Side-chain changes in a minibinder against a Ruminococcus SLOG family protein

The binder covers a patch of loops and neighbouring helices on its target, a SLOG family protein from Ruminococcus. This surface mixes arginines, lysines and aspartates with the aromatic rings of tyrosine and phenylalanine. The 86-residue minibinder meets it mainly through its second and third helices.

Target sequence: MPQIMTDKKKTALFIGNRDCYQVKEADIEQAIITAIEDGIEVFLNGGQGCFDKTCAVIVHRLKKRYPHINNILVIPYRDFKVFNDRLFDEIVYPFEAHTFSYYTYKSGSPKRNRWAVDHSSVAICFVYRSGGAEKTLEYAKKQNLKIIDLTKGA

Starting binder sequence: SKKEKNEKEAKKNKEILEVLRKALKGDEDDYDFILELLEELAAARQKDDEVRAEKVIKVIEIAMTFALKKAGKEEVVDKLMKKIKQ

Predicted starting complex, target first:
């Protein structure tokens, strides 16, 4: 049960493909700063792949300038290995008791992604191929989130 | 050395993923799920977490069996699982 997350309108998530293409860190930083200036206080991160991990580092770094923002990791299954837990103000598994099974693992990331979209008003995205991130982005568009697309203008 | 172990694991996973990409062609969901599980296995092994590694290996075998059977490539499962269990 998340203790920090209470307001969808002040929450953003990150959506990006897992493989490491070099999106410019400056572009990520500018997108995060723009979101903060527009009222975002909470950043939800999935902790999977290059884009997510880069975003987590940048949000953590920006807390020096914006001490009110929160960096939250939303994990897809209870035994998820967190790459660097000190980056996060909270680590959340927002679902009921987890039984270890193929199905809880298979449904874990998609279910977590939908939960994060449902609790956010802004998506900061770097999605350049089909797959799980593309499905999350399509869901975010269906839910009328504001999309900050980092693949445009690059 | 730890660096050599990580490089060997990464090379092994690249080979497994190349075979899977070819065999599963067009099924991005199955490919991405198995990729996710291989990353979890590598993380467990890096931390010497044998209990978690065994747990993840069992899930990988189920996922591979479903995916490769659906693709008509079930004969590939045993070969890939031998590489994974190494």
């Amino acid at each position: 049960m998340p203790q920090i997350m209470t307001d969808k309108k002040k929450t953003a998530l990150f959506i990006g493909n897992r493989d490491c293409y070099q999106v410019k860190e400056a572009d990520i930083e500018q997108a995060i700063i723009t979101a903060i200036e527009d009222g975002i206080e909470v950043f939800l991160n999935g902790g999977q792949g290059c884009f997510d991990k880069t975003c987590a580092v940048i949000v953590h770094r920006l807390k020096k300038r914006y001490p009110h923002i929160n960096n939250i990791l939303v994990i897809p299954y209870r035994d998820f290995k967190v790459f660097n837990d000190r980056l996060f103000d909270e680590i959340v598994y927002p679902f009921e008791a987890h039984t270890f099974s193929y199905y809880t693992y298979k449904s874990g990331s998609p279910k977590r992604n939908r939960w994060a979209v449902d609790h956010s008003s802004v998506a900061i995205c770097f999605v350049y191929r089909s797959g799980g991130a593309e499905k999350t982005l399509e869901y975010a568009k269906k839910q009328n989130l504001k999309i900050i697309d980092l693949t445009k203008g690059a | 050395s730890k660096k050599e172990k990580n490089e060997k694991e990464a090379k092994k996973n690249k080979e497994i993923l190349e075979v899977l990409r070819k065999a599963l062609k067009g099924d991005e969901d199955d490919y991405d799920f198995i990729l996710e599980l291989l990353e979890e296995l590598a993380a467990a092994r890096q931390k010497d977490d044998e209990v978690r590694a065994e747990k993840v290996i069992k899930v990988i075998e189920i996922a591979m069996t479903f995916a490769l059977k659906k693709a008509g490539k079930e004969e590939v499962v045993d070969k890939l699982m031998k590489k994974i269990k190494q």

All structures and binding effects here come from computation, not experiment. Each variant is compared with the parent sequence, meaning the best design up to that point. Mutations are always in the binder, and target residues are labelled as such.

Q: Is binding to the target diminished in the E36W, L37Y, D49I variant?

A: Yes, predicted binding is greatly diminished. In the parent, E36 on helix 2 forms a salt bridge with target R18 and hydrogen bonds to target Q48, Y77 and S109. L37 grazes target Y105, and loop residue D49 pairs with target K81. The variant cannot be placed reliably on the target. Losing these acids or adding bulky rings could be responsible, but no mutation can be singled out.

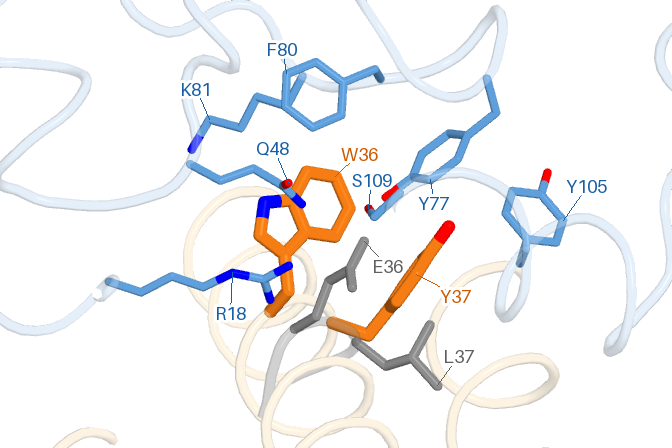
E36W and L37Y near target R18, Q48, Y77 and Y105, with old side chains gray, new ones orange and target residues blue. Dashes in these pictures mark polar contacts in a single prediction; the description keeps to bonds found in a majority of the models.

Q: What does E40N do to the binder's affinity for the target?

A: Nothing meaningful; predicted affinity holds steady, and the parent sequence stays. E40 on helix 2 rests against target Y77 and F80. The shorter, neutral asparagine loses target F80 but adds a hydrogen bond to target Y77, suggesting that a negative charge is dispensable here.

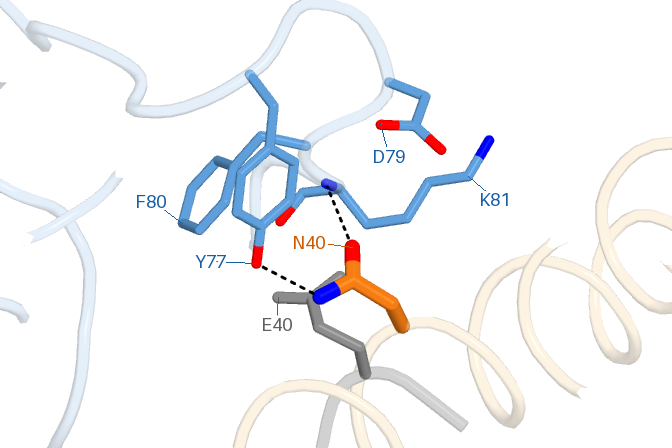
E40N beside target Y77 and F80.

Q: Is A63I deleterious to binding of the target?

A: Yes, it is predicted to be strongly deleterious. A63 on helix 3 only brushes target Y102, yet with isoleucine there is no dependable model of the complex. So slight a contact does not explain so large a loss.

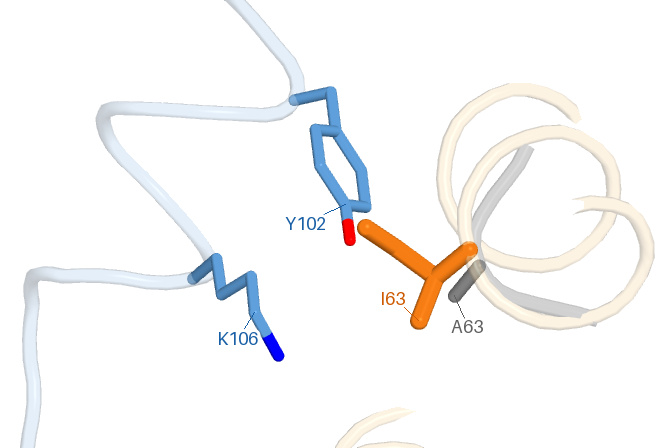
A63I laid onto the parent's pose, near target Y102 and K106.

Q: Is binding diminished in the A63F, F66P variant?

A: Yes, computed binding is diminished. On helix 3 of the parent, F66 lies against target Y102, which A63 just reaches. How the variant sits is uncertain. Proline removes an aromatic contact and tends to break helices, though its effect cannot be separated from that of A63F.

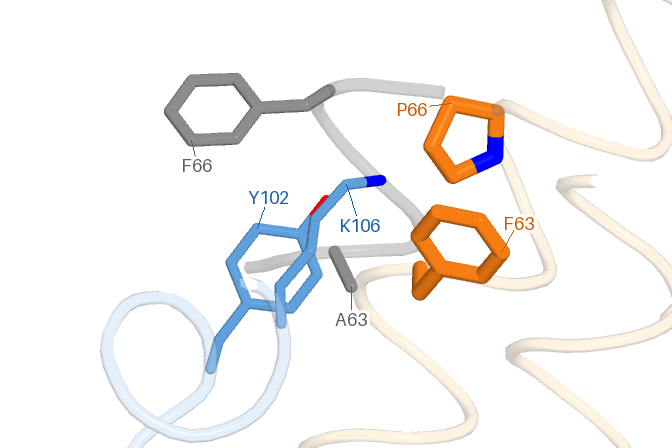
A63F and F66P near target Y102 and K106.

Q: What do L35G and E39D together do to affinity?

A: They raise predicted affinity, and this variant becomes the parent sequence. On helix 2, L35 has no lasting target contact and E39 hardly reaches target R18. After the change, the G35 backbone hydrogen bonds to that arginine and D39 forms a salt bridge with it. Binder E36 gives up its own bridge to target R18 and settles against target Q48, while binder R21 pairs with target D19. The gain plausibly reflects a better fit around the arginine, though neither mutation is tested alone.

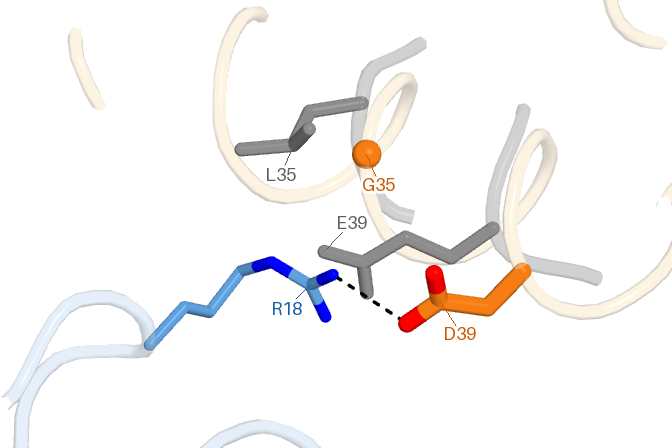
L35G and E39D beside target R18.

Q: Is the combination of D29S, V59P and A63S deleterious to binding?

A: Yes, severely so in the prediction. D29 on helix 2 forms a salt bridge with target K135 and a hydrogen bond to the target G132 backbone. On helix 3, V59 nestles among target F100, Y102 and Y105, while A63 makes only a glancing contact. No clear binding arrangement emerges for the variant. The lost charge and a proline within a helix are both plausible causes.

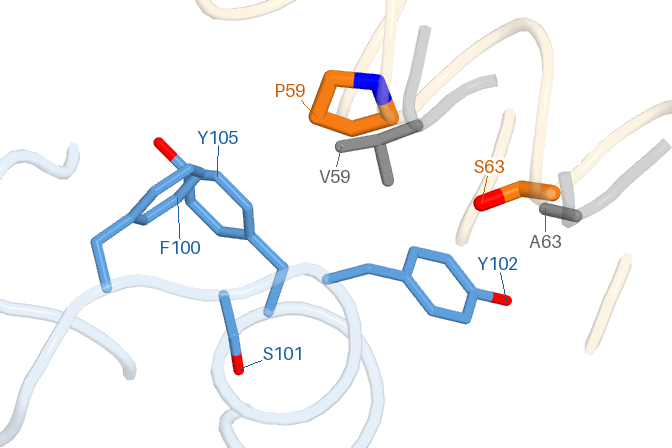
V59P and A63S near target F100, Y102 and Y105.

Q: Is binding diminished in the D32E, E40K, F66D variant?

A: Yes, modelled binding falls sharply. In the parent, D32 pairs with target R129 and hydrogen bonds to the target G132 backbone, E40 lies against target Y77 and F80, and F66 meets target Y102. The variant's position is unresolved. It lengthens a well-connected acid, brings a positive charge toward target K81 and replaces a ring with a charged group, any of which might hurt.

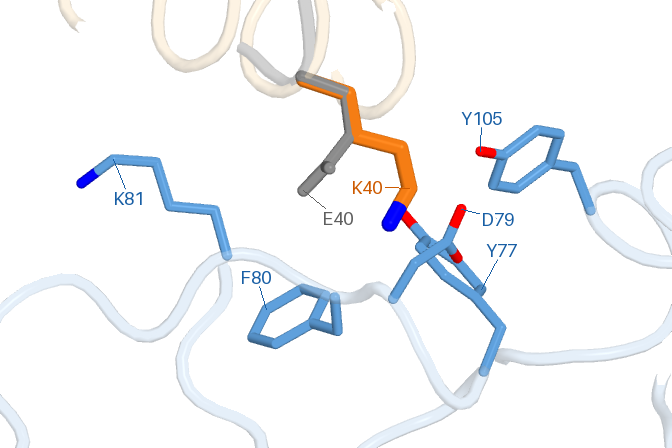
E40K laid onto the parent's pose, near target Y77, F80 and K81.

Q: What does D29E do to the binder's affinity?

A: It raises computed affinity and is carried forward. Like aspartate, glutamate forms a salt bridge with target K135 and rests against target G131. The hydrogen bond to the target G132 backbone disappears, as does the contact of binder A43 with target K81. The longer side chain may reach its lysine partner more comfortably, but the contacts alone do not explain the gain.

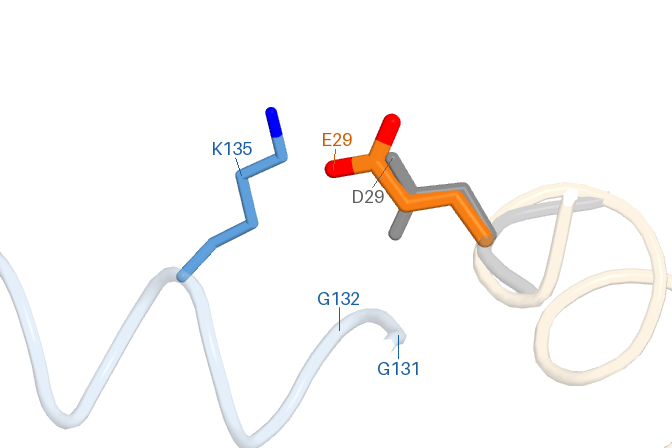
D29E beside target G131, G132 and K135.

Q: Is R52G deleterious to binding of the target?

A: No, it is predicted to be about neutral, and the parent sequence stays. R52 on helix 3 forms a salt bridge with target D79, hydrogen bonds to that residue's backbone and to target Y105, and leans on target K81. Glycine keeps none of this. However, binder E40, A43 and D49 gain interactions with target K81, which may compensate. A residue with many contacts is not necessarily essential.

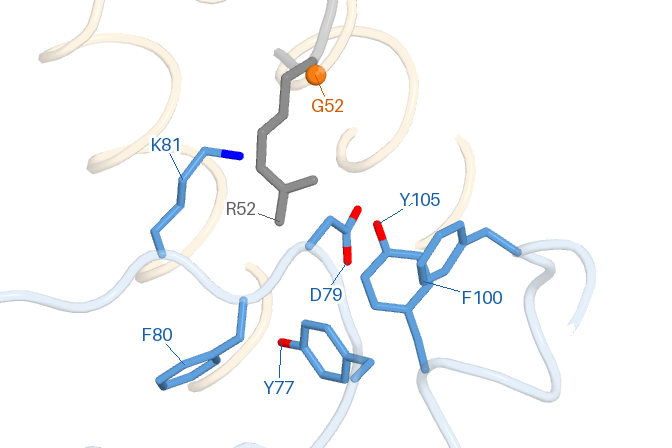
R52G near target D79, K81 and Y105.

Q: Is binding diminished in the Y31Q variant?

A: Yes, it is expected to be much weaker. Y31 on helix 2 lies against target R129, whereas glutamine makes no consistent target contact. Binder E29 also loses touch with target G131. Aromatic rings pair well with arginine's flat, charged end, so the tyrosine may help hold this edge of the interface together.

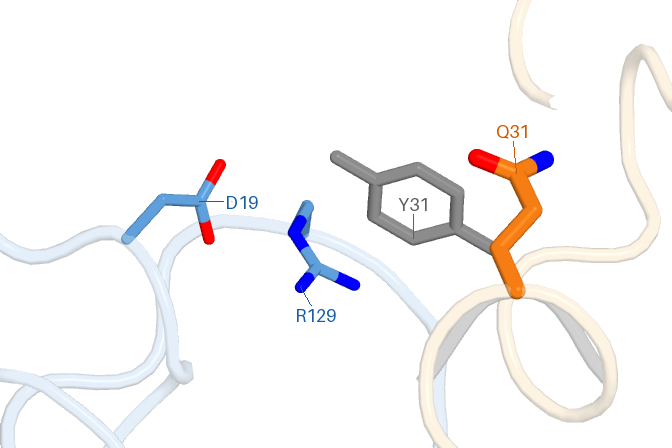
Y31Q near target D19 and R129.

Q: What does E29A do to affinity for the target?

A: It lowers predicted affinity a great deal. Alanine loses the salt bridge with target K135 and only skims that residue and target G131. Since both aspartate and glutamate make the bridge, an acid at this position appears important.

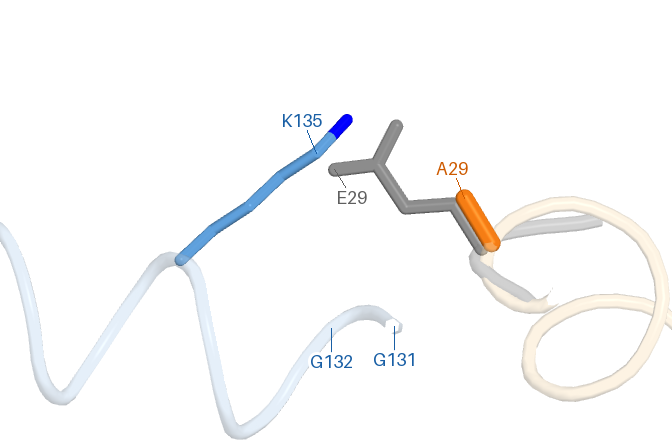
E29A beside target G131 and K135.

Q: Is the combination of E36Q, K55L and A63E deleterious?

A: Yes, it is computed to be highly deleterious. In the parent, E36 touches target Q48 and hydrogen bonds to target S109, while on helix 3, K55 rests on target F100 and A63 grazes target Y102. The variant has no trustworthy bound structure, so the loss cannot be traced to a particular contact or mutation.

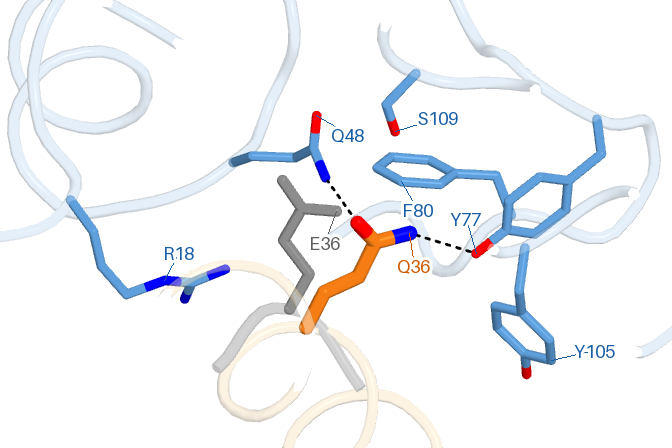
E36Q near target R18, Q48 and S109.

Q: Is binding diminished in the D32K, E36M variant?

A: Yes, predicted binding is far weaker, with no settled placement on the target. D32K reverses the charge that pairs with target R129 and lies beside target R18. E36M removes the carboxylate that hydrogen bonds to target S109. Repulsion from the arginines is a reasonable inference, although either mutation may contribute.

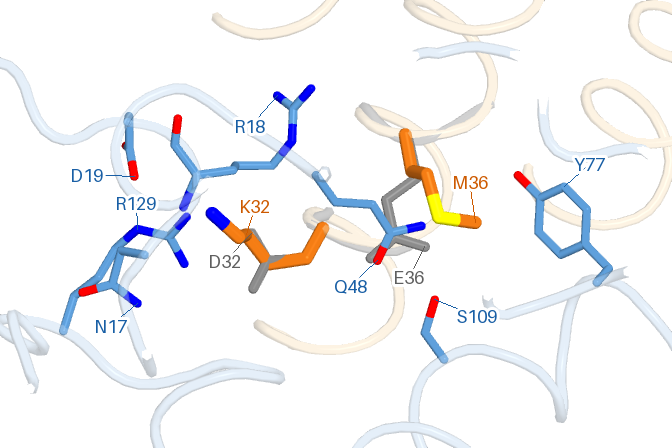
D32K and E36M laid onto the parent's pose, near target R18, Q48, S109 and R129.

Q: What does D39G do to the binder's affinity?

A: It lowers modelled affinity steeply. Glycine loses the salt bridge with target R18 and the contact with target V82. Binder D32 and the G35 backbone also let go of that arginine, which suggests that D39 holds it in place for its neighbours.

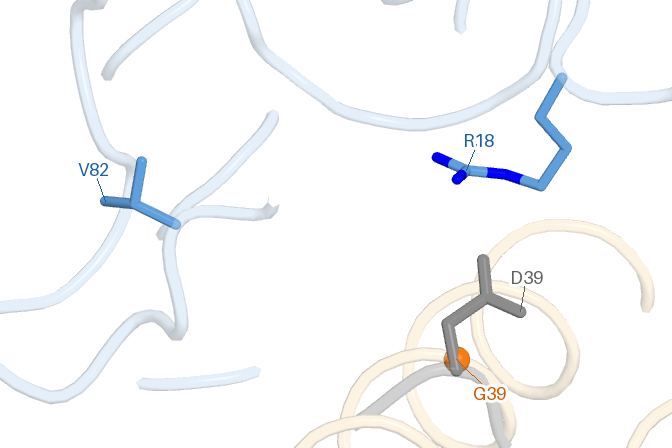
D39G beside target R18 and V82.

Q: Is the combination of E40Q, A43I and R52G deleterious?

A: No; it is predicted to be advantageous, and all three mutations enter the parent sequence. Q40 keeps the contact with target F80 and the hydrogen bond to the target K81 backbone, while leaving target Y77 and V82. Further along helix 2, A43 scarcely meets target K81, but I43 sits against both that lysine and target F83. G52 gives up the arginine's polar contacts. Because R52G alone is about neutral, the gain probably involves position 40 or 43, perhaps through isoleucine's larger nonpolar surface.

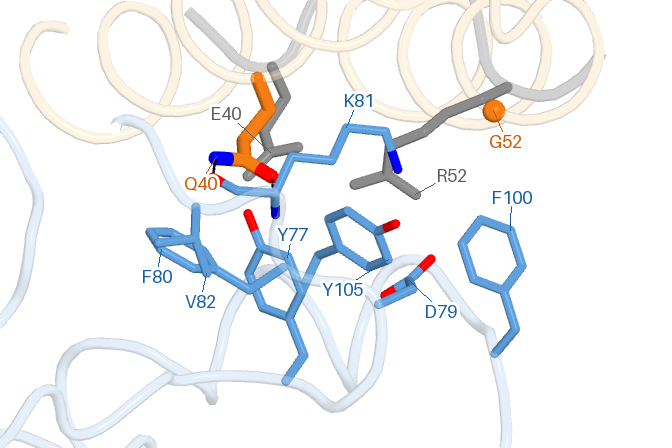
E40Q and R52G near target Y77, D79, F80 and K81.

Q: Is binding diminished in the Q40M, I62P variant?

A: Yes, computed binding is greatly diminished. Methionine touches target F80, V82 and Y105 but lacks glutamine's hydrogen bond to the target K81 backbone, and binder I43 and A44 lose that lysine too. P62 still meets target Y102, as I62 does, but may distort helix 3. Either mutation could account for the drop.

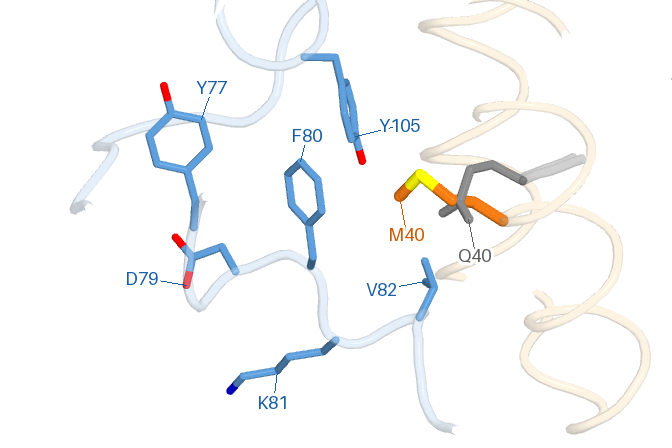
Q40M near target F80, K81, V82 and Y105.

Q: What does E36D do to affinity for the target?

A: It raises predicted affinity and is kept. E36 hydrogen bonds to target Q48 and S109. The shorter aspartate still touches target Q48 but trades those bonds for a salt bridge with target R18. Joining binder D39 at this arginine is apparently worth more than the bonds given up.

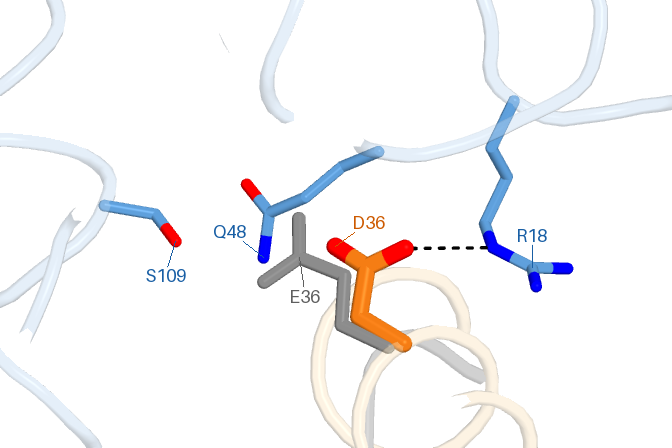
E36D beside target R18, Q48 and S109.

Q: Is D32H deleterious to binding of the target?

A: Yes, the predicted loss is large. Histidine stays against target R18 but loses the salt bridge with target R129 and the hydrogen bond to the target G132 backbone. Binder E28 also parts from target R129 and S130, and binder E29 from target G131. A short acid at position 32 seems to secure this whole stretch.

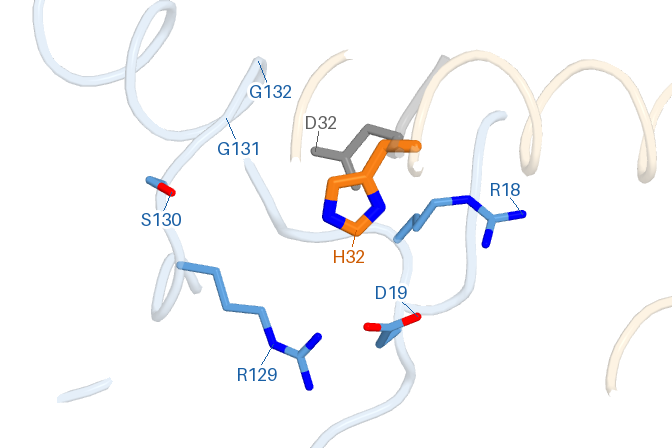
D32H near target R18, R129, S130 and G132.

The best design overall is the E36D variant, which carries D29E, L35G, E36D, E39D, E40Q, A43I and R52G relative to the start. It is predicted to bind far better than the starting design, and its interface is modelled with confidence.

Final binder sequence: SKKEKNEKEAKKNKEILEVLRKALKGDEEDYDFIGDLLDQLAIARQKDDEVGAEKVIKVIEIAMTFALKKAGKEEVVDKLMKKIKQ

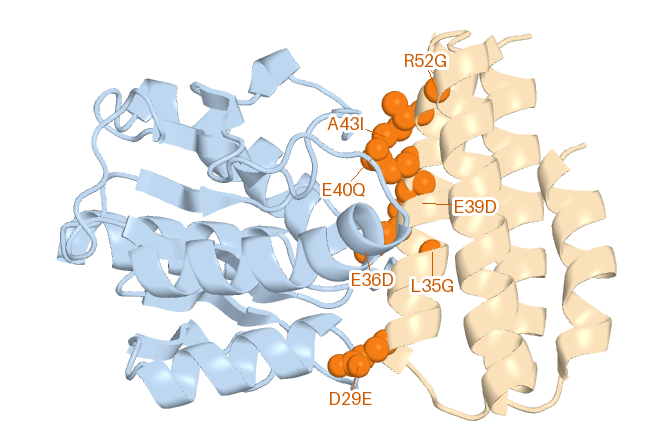
The whole final complex, with the target pale blue, the binder pale orange and side chains that differ from the start as orange spheres.

The predictions favor a binder whose helix 2 presents acids to the target's basic residues. Glutamate suits position 29, opposite target K135, and aspartate suits position 32, opposite target R129, with tyrosine retained at 31. Around target R18 the preferred arrangement is short aspartates at 36 and 39, with a backbone hydrogen bond from G35. Further along, Q40 and I43 offer an amide and a nonpolar side chain to target F80, K81 and F83, although their separate contributions are unknown. Binder F33, V59, I62 and F66 supply hydrophobic cover for target Y102 and Y105, while arginine at 52 is dispensable.

The predictions argue against removing the acids at 29, 32 or 39, replacing Y31 with glutamine, or replacing A63 with isoleucine. Prolines in helix 3 and lysines at 32 or 40 also look unfavorable, though that evidence comes only from variants with several mutations.